A nanobody against a PAAR domain-containing protein

The starting design is a 118-residue nanobody (VHH) that lays its three CDR loops across a patch of strands and loops on a PAAR domain-containing protein from Pseudomonadota. All structures and binding outcomes here are computed predictions, and none is measured in an assay.

Target sequence: MATRYYITLGASTTAGGTVTSASSLLALDGVKVALEGDQVSCPVCGTTGIIGLDGPRLPARHDGRQYALDGDLCLCRCDPPPRLVAVQHLCGQ

Starting design: EVQLVESGGGLVQAGGSLRLSCAASGSTLENRLLRWYRQAPGKQRELVASIYRGDLTLYVDSVKGRFTISRDNAENTLYLQMNSLKPEDTAVYYCWDYGGYYSGETYWGQGTQVTVSS

The two are predicted to dock like this:
Amino acid sequence: MATRYYITLGASTTAGGTVTSASSLLALDGVKVALEGDQVSCPVCGTTGIIGLDGPRLPARHDGRQYALDGDLCLCRCDPPPRLVAVQHLCGQ
Amino acid sequence: EVQLVESGGGLVQAGGSLRLSCAASGSTLENRLLRWYRQAPGKQRELVASIYRGDLTLYVDSVKGRFTISRDNAENTLYLQMNSLKPEDTAVYYCWDYGGYYSGETYWGQGTQVTVSS
Repeated sequence: MATRYYITLGASTTAGGTVTSASSLLALDGVKVALEGDQVSCPVCGTTGIIGLDGPRLPARHDGRQYALDGDLCLCRCDPPPRLVAVQHLCGQ
Repeated sequence: EVQLVESGGGLVQAGGSLRLSCAASGSTLENRLLRWYRQAPGKQRELVASIYRGDLTLYVDSVKGRFTISRDNAENTLYLQMNSLKPEDTAVYYCWDYGGYYSGETYWGQGTQVTVSS
């Protein structure tokens, strides 16, 4: 079973986008972990998307929102949505 | 196999309303990323509305306040309520389902025609 690593502020997407907000209280080396609904820029379609969840995860939540993991979605106008890419491989689920 | 079937299109006068339905089989629509697209004659297909999971919705500016996307999990059906219709809303409307984590595939319905007369 492969580990799904946490997505942190500044992580990229498969379309070259960037996670631009991170609303959790969890930090890894001083960089906050993002949640479902946090913002992601997308240079391909030119819109700001939000993080959508996709795939298996543990039920941990902050303010009712689950933690973003490697392979989750950038919900911008792209079809298909780009996937988030973790930039750290030490902590995950 | 995922199948999406749209219905509810038709001819309507400007200012009127229609509700489009997209019935799904082979896929459960609960907690999915779902969208409506439309394609007018001579134009490229464009996004109209998206719904994600806990009823997080996105609308393009031209339909905000007039269209409402929704999902009925018990009936496994996606809806688009279209109010205050204008002639520029005339198009074939398509539902779209994101295949998700394992497949990465997207699925399209065959479309339903909406025609708004002045």

Numbering runs sequentially along each chain and follows no antibody scheme. In CDR1, Leu33 rests on target Leu75, and Arg35 hydrogen-bonds to the backbone of target Cys76 and Cys78. Framework Leu47 lies against target Arg77. In CDR2, Tyr52 and Arg53 meet the stretch around target Leu53. In CDR3, Trp96 covers target Pro81, Tyr98 reaches target Leu73 and Arg83, and Tyr101 lies along the target loop from Asp54 to Pro56.

The first mutant is Tyr52Met+Tyr98Asp. Tyr52 touches target Glu36, Gly52 and Leu75 and hydrogen-bonds to the Leu53 backbone, while Tyr98 sits on target Leu73 and bonds to Arg83. Predicted binding shows a loss relative to the start. No reliable pose emerges, and the effects of removing the two rings cannot be separated.

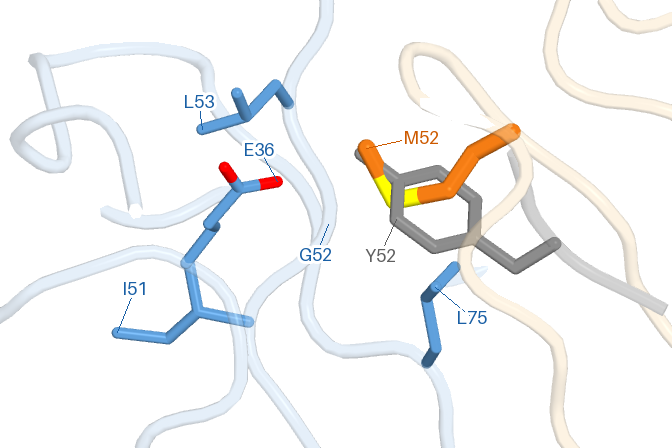
Tyr52Met near target Glu36, Gly52, Leu53 and Leu75, with the old side chain gray, the new one orange and target residues blue. Dashes in these pictures mark polar contacts in a single prediction; the text counts only contacts that most of the models share.

Next is Leu33Phe+Tyr101Ile. Leu33 contacts target Leu75, and Tyr101 lies against target Arg4, Asp54, Gly55 and Pro56, its backbone bonded to Asp54. With these changes, affinity will probably decrease. The binder cannot be placed with confidence, so the contacts offer no explanation.

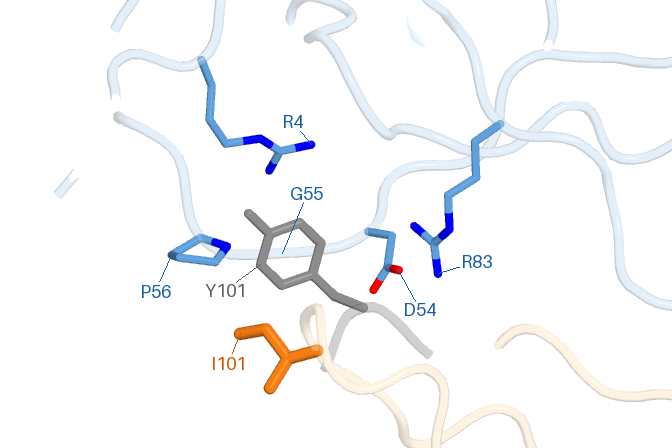
Tyr101Ile beside target Arg4, Asp54, Gly55 and Pro56.

Leu58Arg+Gly104Asp changes a CDR2 and a CDR3 residue, neither in steady contact with the target. The modelled interaction benefits, and this mutant becomes the parent sequence, on which further changes are made. Arg58 hydrogen-bonds to the backbone of target Thr48 and Leu75, and Asp104 forms a salt bridge with target Arg83. Arginine can reach exposed carbonyls and aspartate complements a positive charge, so either or both may account for the gain.

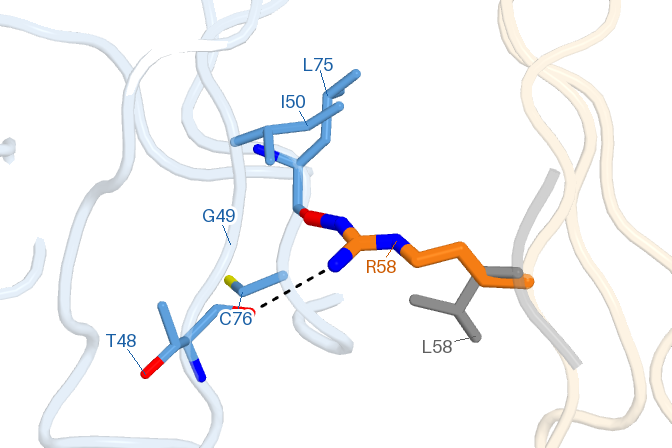
Leu58Arg beside target Thr48, Ile50, Leu75 and Cys76.

Tyr98Asn+Tyr101Arg replaces two CDR3 tyrosines. In the parent sequence, Tyr98 contacts target Leu73, Pro80 and Pro81 and bonds to Arg83, while Tyr101 covers target Gly55 and Pro56 and bonds through its backbone to Asp54. Computed binding shows a large loss against the parent sequence. The pose is uncertain, though exchanging rings for polar side chains plausibly costs packing surface.

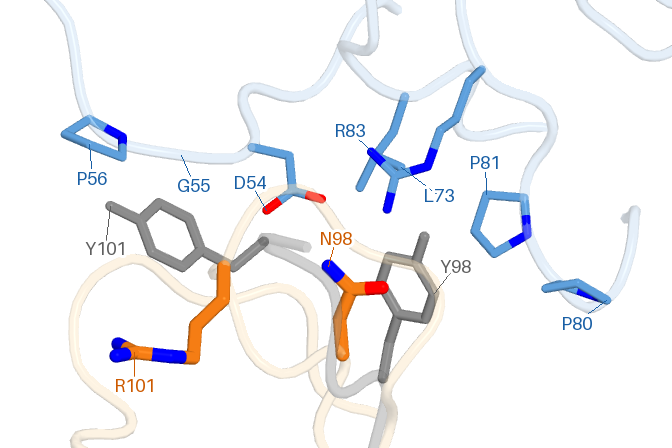
Tyr98Asn+Tyr101Arg among target Asp54, Pro56, Leu73, Pro80, Pro81 and Arg83.

Tyr98Asn alone changes the residue lying among target Leu73, Pro80, Pro81 and Arg83. Affinity is expected to fall sharply. Asn98 keeps only the contact with target Pro81. The binder also loses the Asp104 salt bridge and the Leu47 contact with target Arg77, although its Leu33 picks up target Leu73 and its Tyr101 picks up target Arg4 and Gly71. A short amide is probably too small and polar for this leucine and proline surface.

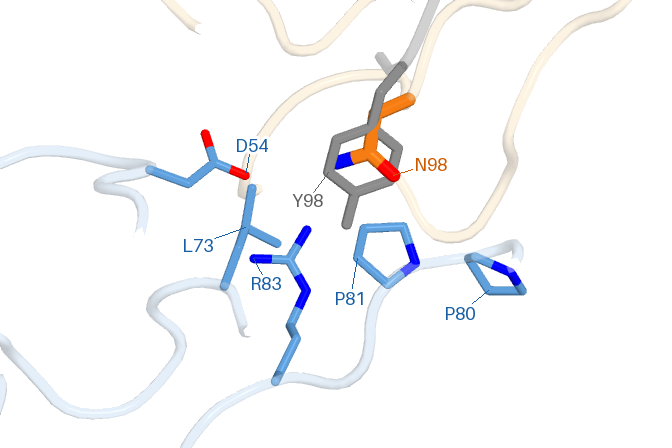
Tyr98Asn facing target Leu73, Pro80, Pro81 and Arg83.

Tyr52Gly+Arg58Met falls within CDR2. Tyr52 rests on target Gly52 and Leu75 and bonds to the Leu53 backbone, and Arg58 bonds to the backbone of target Thr48 and Leu75. The predicted interaction suffers. The new glycine makes no steady contact, and Met58 leans on target Leu75 without hydrogen bonding. Elsewhere, binder Leu56 meets target Ile50, the binder's Gly100 backbone bonds to target Arg83, and binder Arg53 approaches the like charge of target Arg57. The missing ring and lost bonds to the target backbone are both plausible causes.

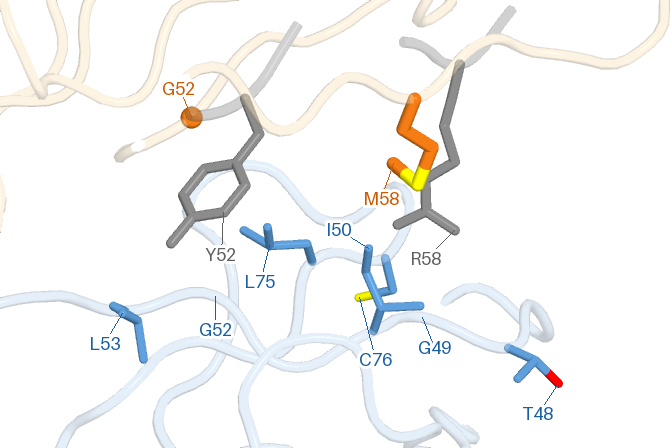
Tyr52Gly+Arg58Met near target Thr48, Ile50, Gly52, Leu53 and Leu75.

Arg35Tyr replaces the side chain bonded to the backbone of target Cys76 and Cys78. The result for predicted binding is a loss relative to the parent sequence. Tyr35 touches and hydrogen-bonds to target Asp79, while binder Trp96 loses its hold on that residue and binder Leu47 leaves target Arg77. New contacts from binder Leu33, Arg58 and Tyr98 apparently do not compensate. Arginine's flexible reach and hydrogen-bond donors probably suit this stretch of backbone better than a rigid ring does.

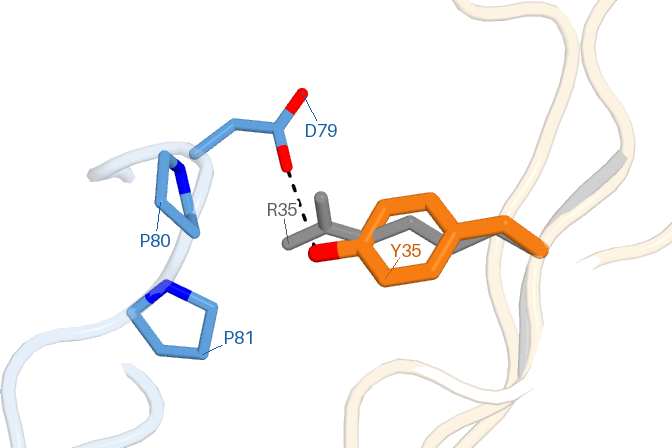
Arg35Tyr near target Asp79, Pro80 and Pro81, with the old binder laid onto the new pose.

In Arg58Ile+Tyr102Gly, the outgoing arginine bonds to the backbone of target Thr48 and Leu75, and the tyrosine has no steady contact. Affinity is predicted to decrease. Ile58 only grazes target Leu75, and Gly102 stays unengaged. Binder Tyr98 slips off target Pro80 and Pro81, while binder Leu56 gains target Ile50. Both mutants with a hydrophobic replacement for Arg58 fall behind, which suggests its hydrogen bonds matter, but each carries another change.

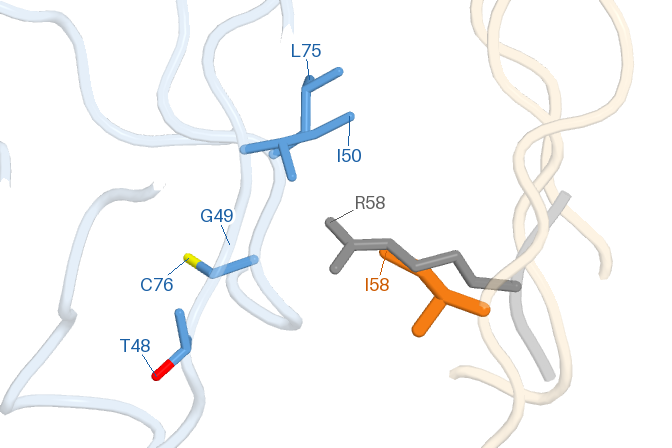
Arg58Ile beside target Thr48, Ile50, Leu75 and Cys76.

Tyr101Arg alone changes the residue that covers target Gly55 and Pro56 and bonds to Asp54. The computed interaction suffers. Arg101 keeps the bond to target Asp54, which comes from the binder's main chain, but no longer lies against Gly55 and Pro56. A flat ring likely fits this glycine and proline stretch better than a flexible, charged chain.

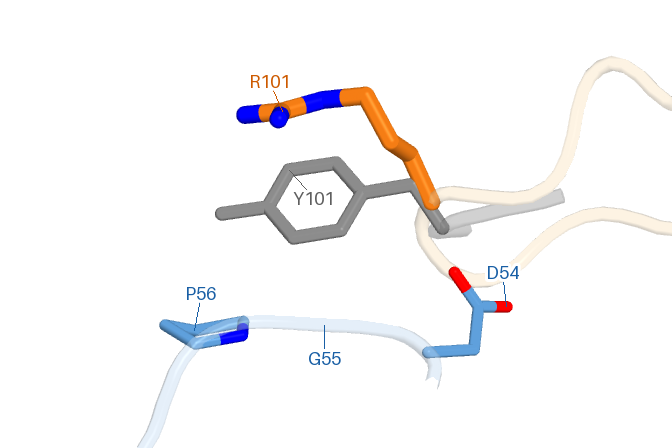
Tyr101Arg alongside target Asp54, Gly55 and Pro56.

Arg35Tyr+Tyr52Trp alters the arginine bonded to target Cys76 and Cys78 and the tyrosine at target Gly52, Leu53 and Leu75. Predicted binding comes out far below that of the parent sequence. There is no dependable pose. Since Arg35Tyr alone costs less, tryptophan seems to add to the damage, perhaps through its bulk.

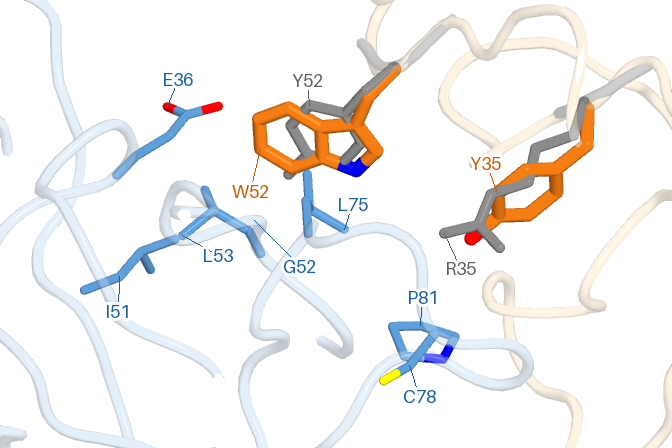
Arg35Tyr+Tyr52Trp laid onto the earlier design's pose, near target Glu36, Gly52, Leu53, Leu75 and Cys78.

Thr106Asp changes a CDR3 residue that just brushes target Asp79 and Pro80. Affinity is expected to drop steeply. The mutant has no settled placement, so the cause is unconfirmed, but a new carboxylate close to target Asp79 could be repelled.

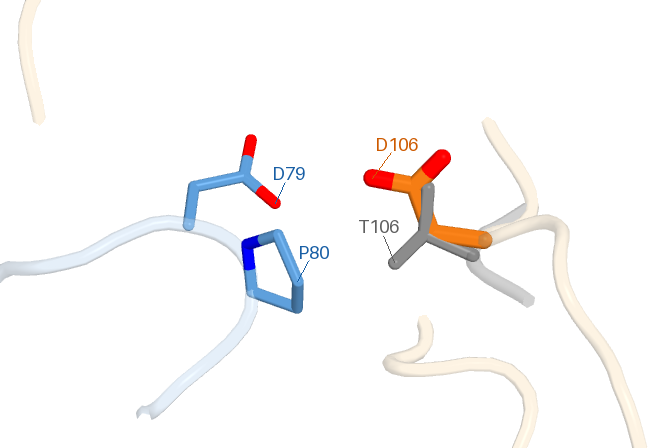
Thr106Asp laid onto the earlier design's pose, beside target Asp79 and Pro80.

Tyr101Leu puts an aliphatic side chain where the ring meets target Gly55 and Pro56. The modelled interaction suffers badly, and no trustworthy pose remains. Together with the arginine result, this suggests that neither length nor hydrophobicity alone can stand in for tyrosine here.

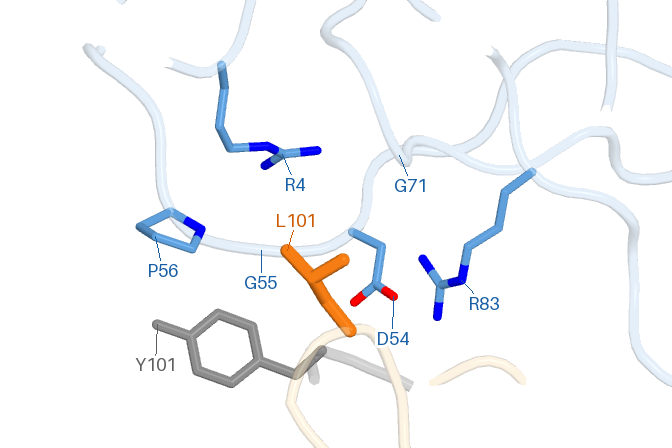
Tyr101Leu near target Arg4, Asp54, Gly55 and Pro56.

Tyr52Ser shortens the side chain that rests on target Gly52 and Leu75 and bonds to the Leu53 backbone. Computed binding shows a large loss relative to the parent sequence. The pose is unresolved, but serine presumably can neither cover the same surface nor carry its hydroxyl as far. The contacts do not explain why the earlier mutant with glycine here loses less.

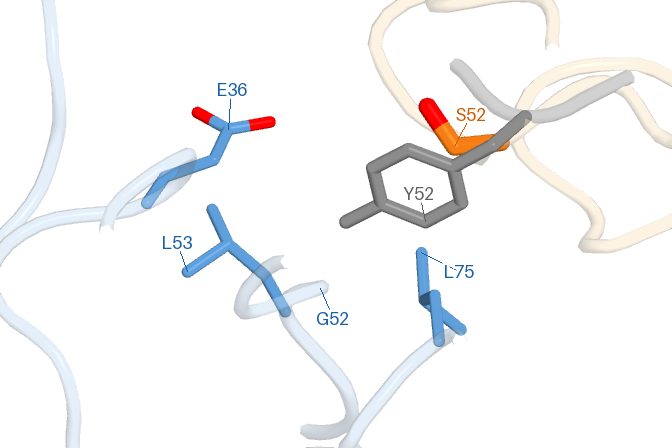
Tyr52Ser facing target Glu36, Gly52, Leu53 and Leu75.

Tyr98Phe changes the residue that lies on target Leu73, Pro80 and Pro81 and hydrogen-bonds to Arg83. Affinity is predicted to increase greatly, and the change joins Leu58Arg+Gly104Asp in the parent sequence. Phe98 keeps the packing and gives up the hydrogen bond. Binder Leu56 now meets target Ile50, and binder Tyr102 settles on target Gly55 with a backbone bond to Asp54. Set beside Tyr98Asn, this points to the ring as the useful part. Dropping the hydroxyl may spare the cost of burying a polar group and let CDR3 seat more closely.

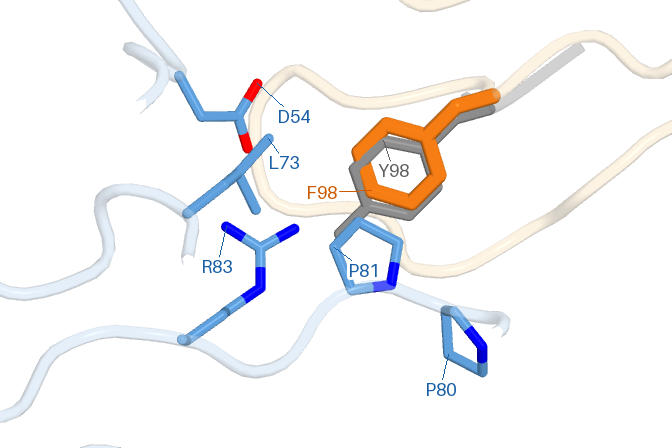
Tyr98Phe among target Leu73, Pro80, Pro81 and Arg83.

Arg35Asn+Tyr102Trp follows. Arg35 bonds to the backbone of target Cys76 and Cys78, and Tyr102 now touches target Arg4 and Gly55 and bonds to Asp54. The predicted interaction suffers heavily, with no convincing pose. Asparagine may be too short or tryptophan too large, and this mutant cannot distinguish the two.

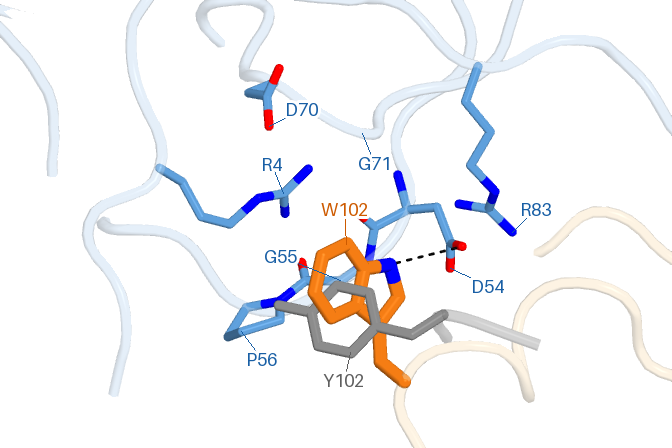
Tyr102Trp near target Arg4, Asp54, Gly55 and Pro56.

Asn31Gly changes a CDR1 residue with no steady target contact. Predicted binding is about level with the parent sequence, which is retained. Gly31 also stays clear of the target, consistent with a position outside the interface. Binder Arg53 gains a contact with target Glu36 without evident benefit.

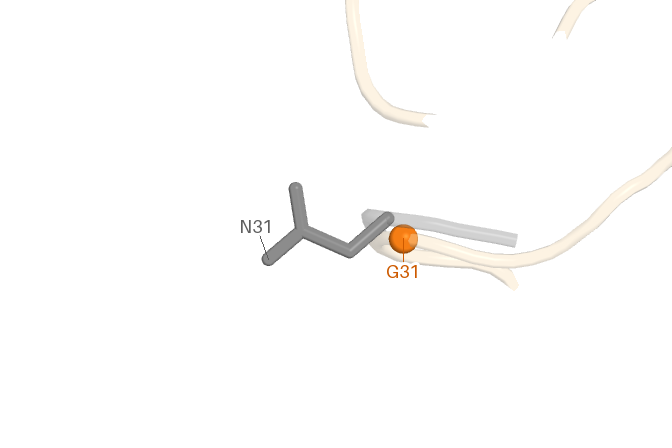
Asn31Gly, with no target residue close enough to be drawn.

Tyr52Arg+Trp96Asn replaces two aromatic residues. Tyr52 lies on target Gly52 and Leu75 and bonds to Glu36 and the Leu53 backbone, while Trp96 covers target Asp79 and Pro81 and bonds to Asp79. Affinity is expected to decrease greatly. No pose is firm enough to read. Both rings combine packing with hydrogen bonding, so losing either could be responsible.

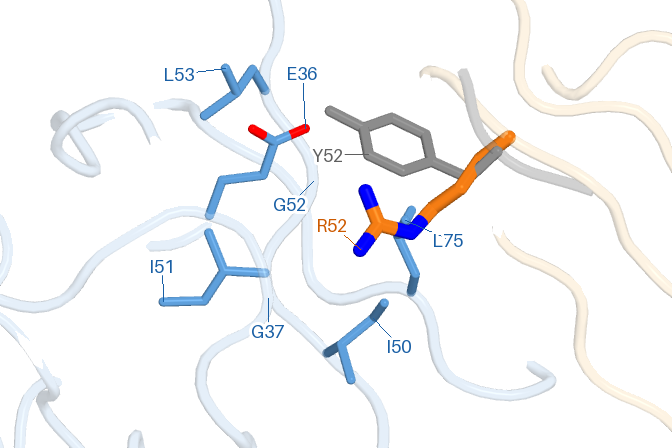
Tyr52Arg laid onto the earlier design's pose, near target Glu36, Gly52, Leu53 and Leu75.

The best design overall is Leu58Arg+Tyr98Phe+Gly104Asp. It is predicted to bind far better than the start, and its interface is modelled with moderate confidence.

Final design: EVQLVESGGGLVQAGGSLRLSCAASGSTLENRLLRWYRQAPGKQRELVASIYRGDLTRYVDSVKGRFTISRDNAENTLYLQMNSLKPEDTAVYYCWDFGGYYSDETYWGQGTQVTVSS

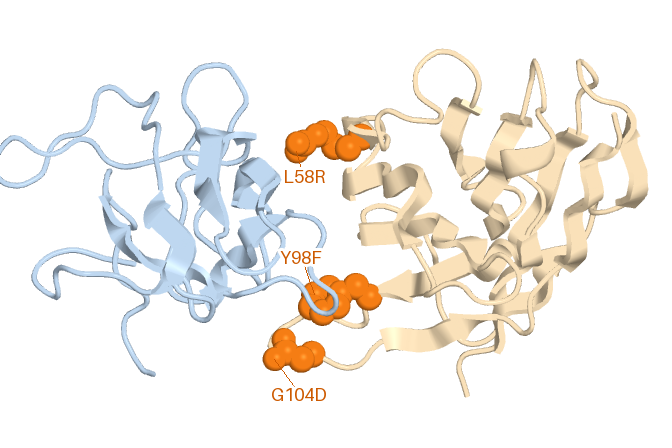
The whole final complex, with the target pale blue, the binder pale orange and the side chains that differ from the start as orange spheres.

Against this target, the predictions favor aromatic rings laid over its leucine, proline and glycine surfaces. Binder position 98 does best with phenylalanine, against target Leu73, Pro80 and Pro81, and needs no hydroxyl. Tyrosine is preferred at binder position 52, over target Gly52 and Leu75, and at 101, over target Gly55 and Pro56. Binder Trp96 and Tyr102 extend this aromatic surface, although neither is changed on its own.

Around the rings, the predictions favor polar side chains with a matching partner. Binder Arg35 reaches the backbone of target Cys76 and Cys78. Binder Arg58, at the target Thr48 backbone, and binder Asp104, opposite target Arg83, are supported as a pair. The predictions argue against small polar residues at binder positions 52 and 98, leucine or arginine at 101, tyrosine at 35, and aspartate at 106, next to target Asp79.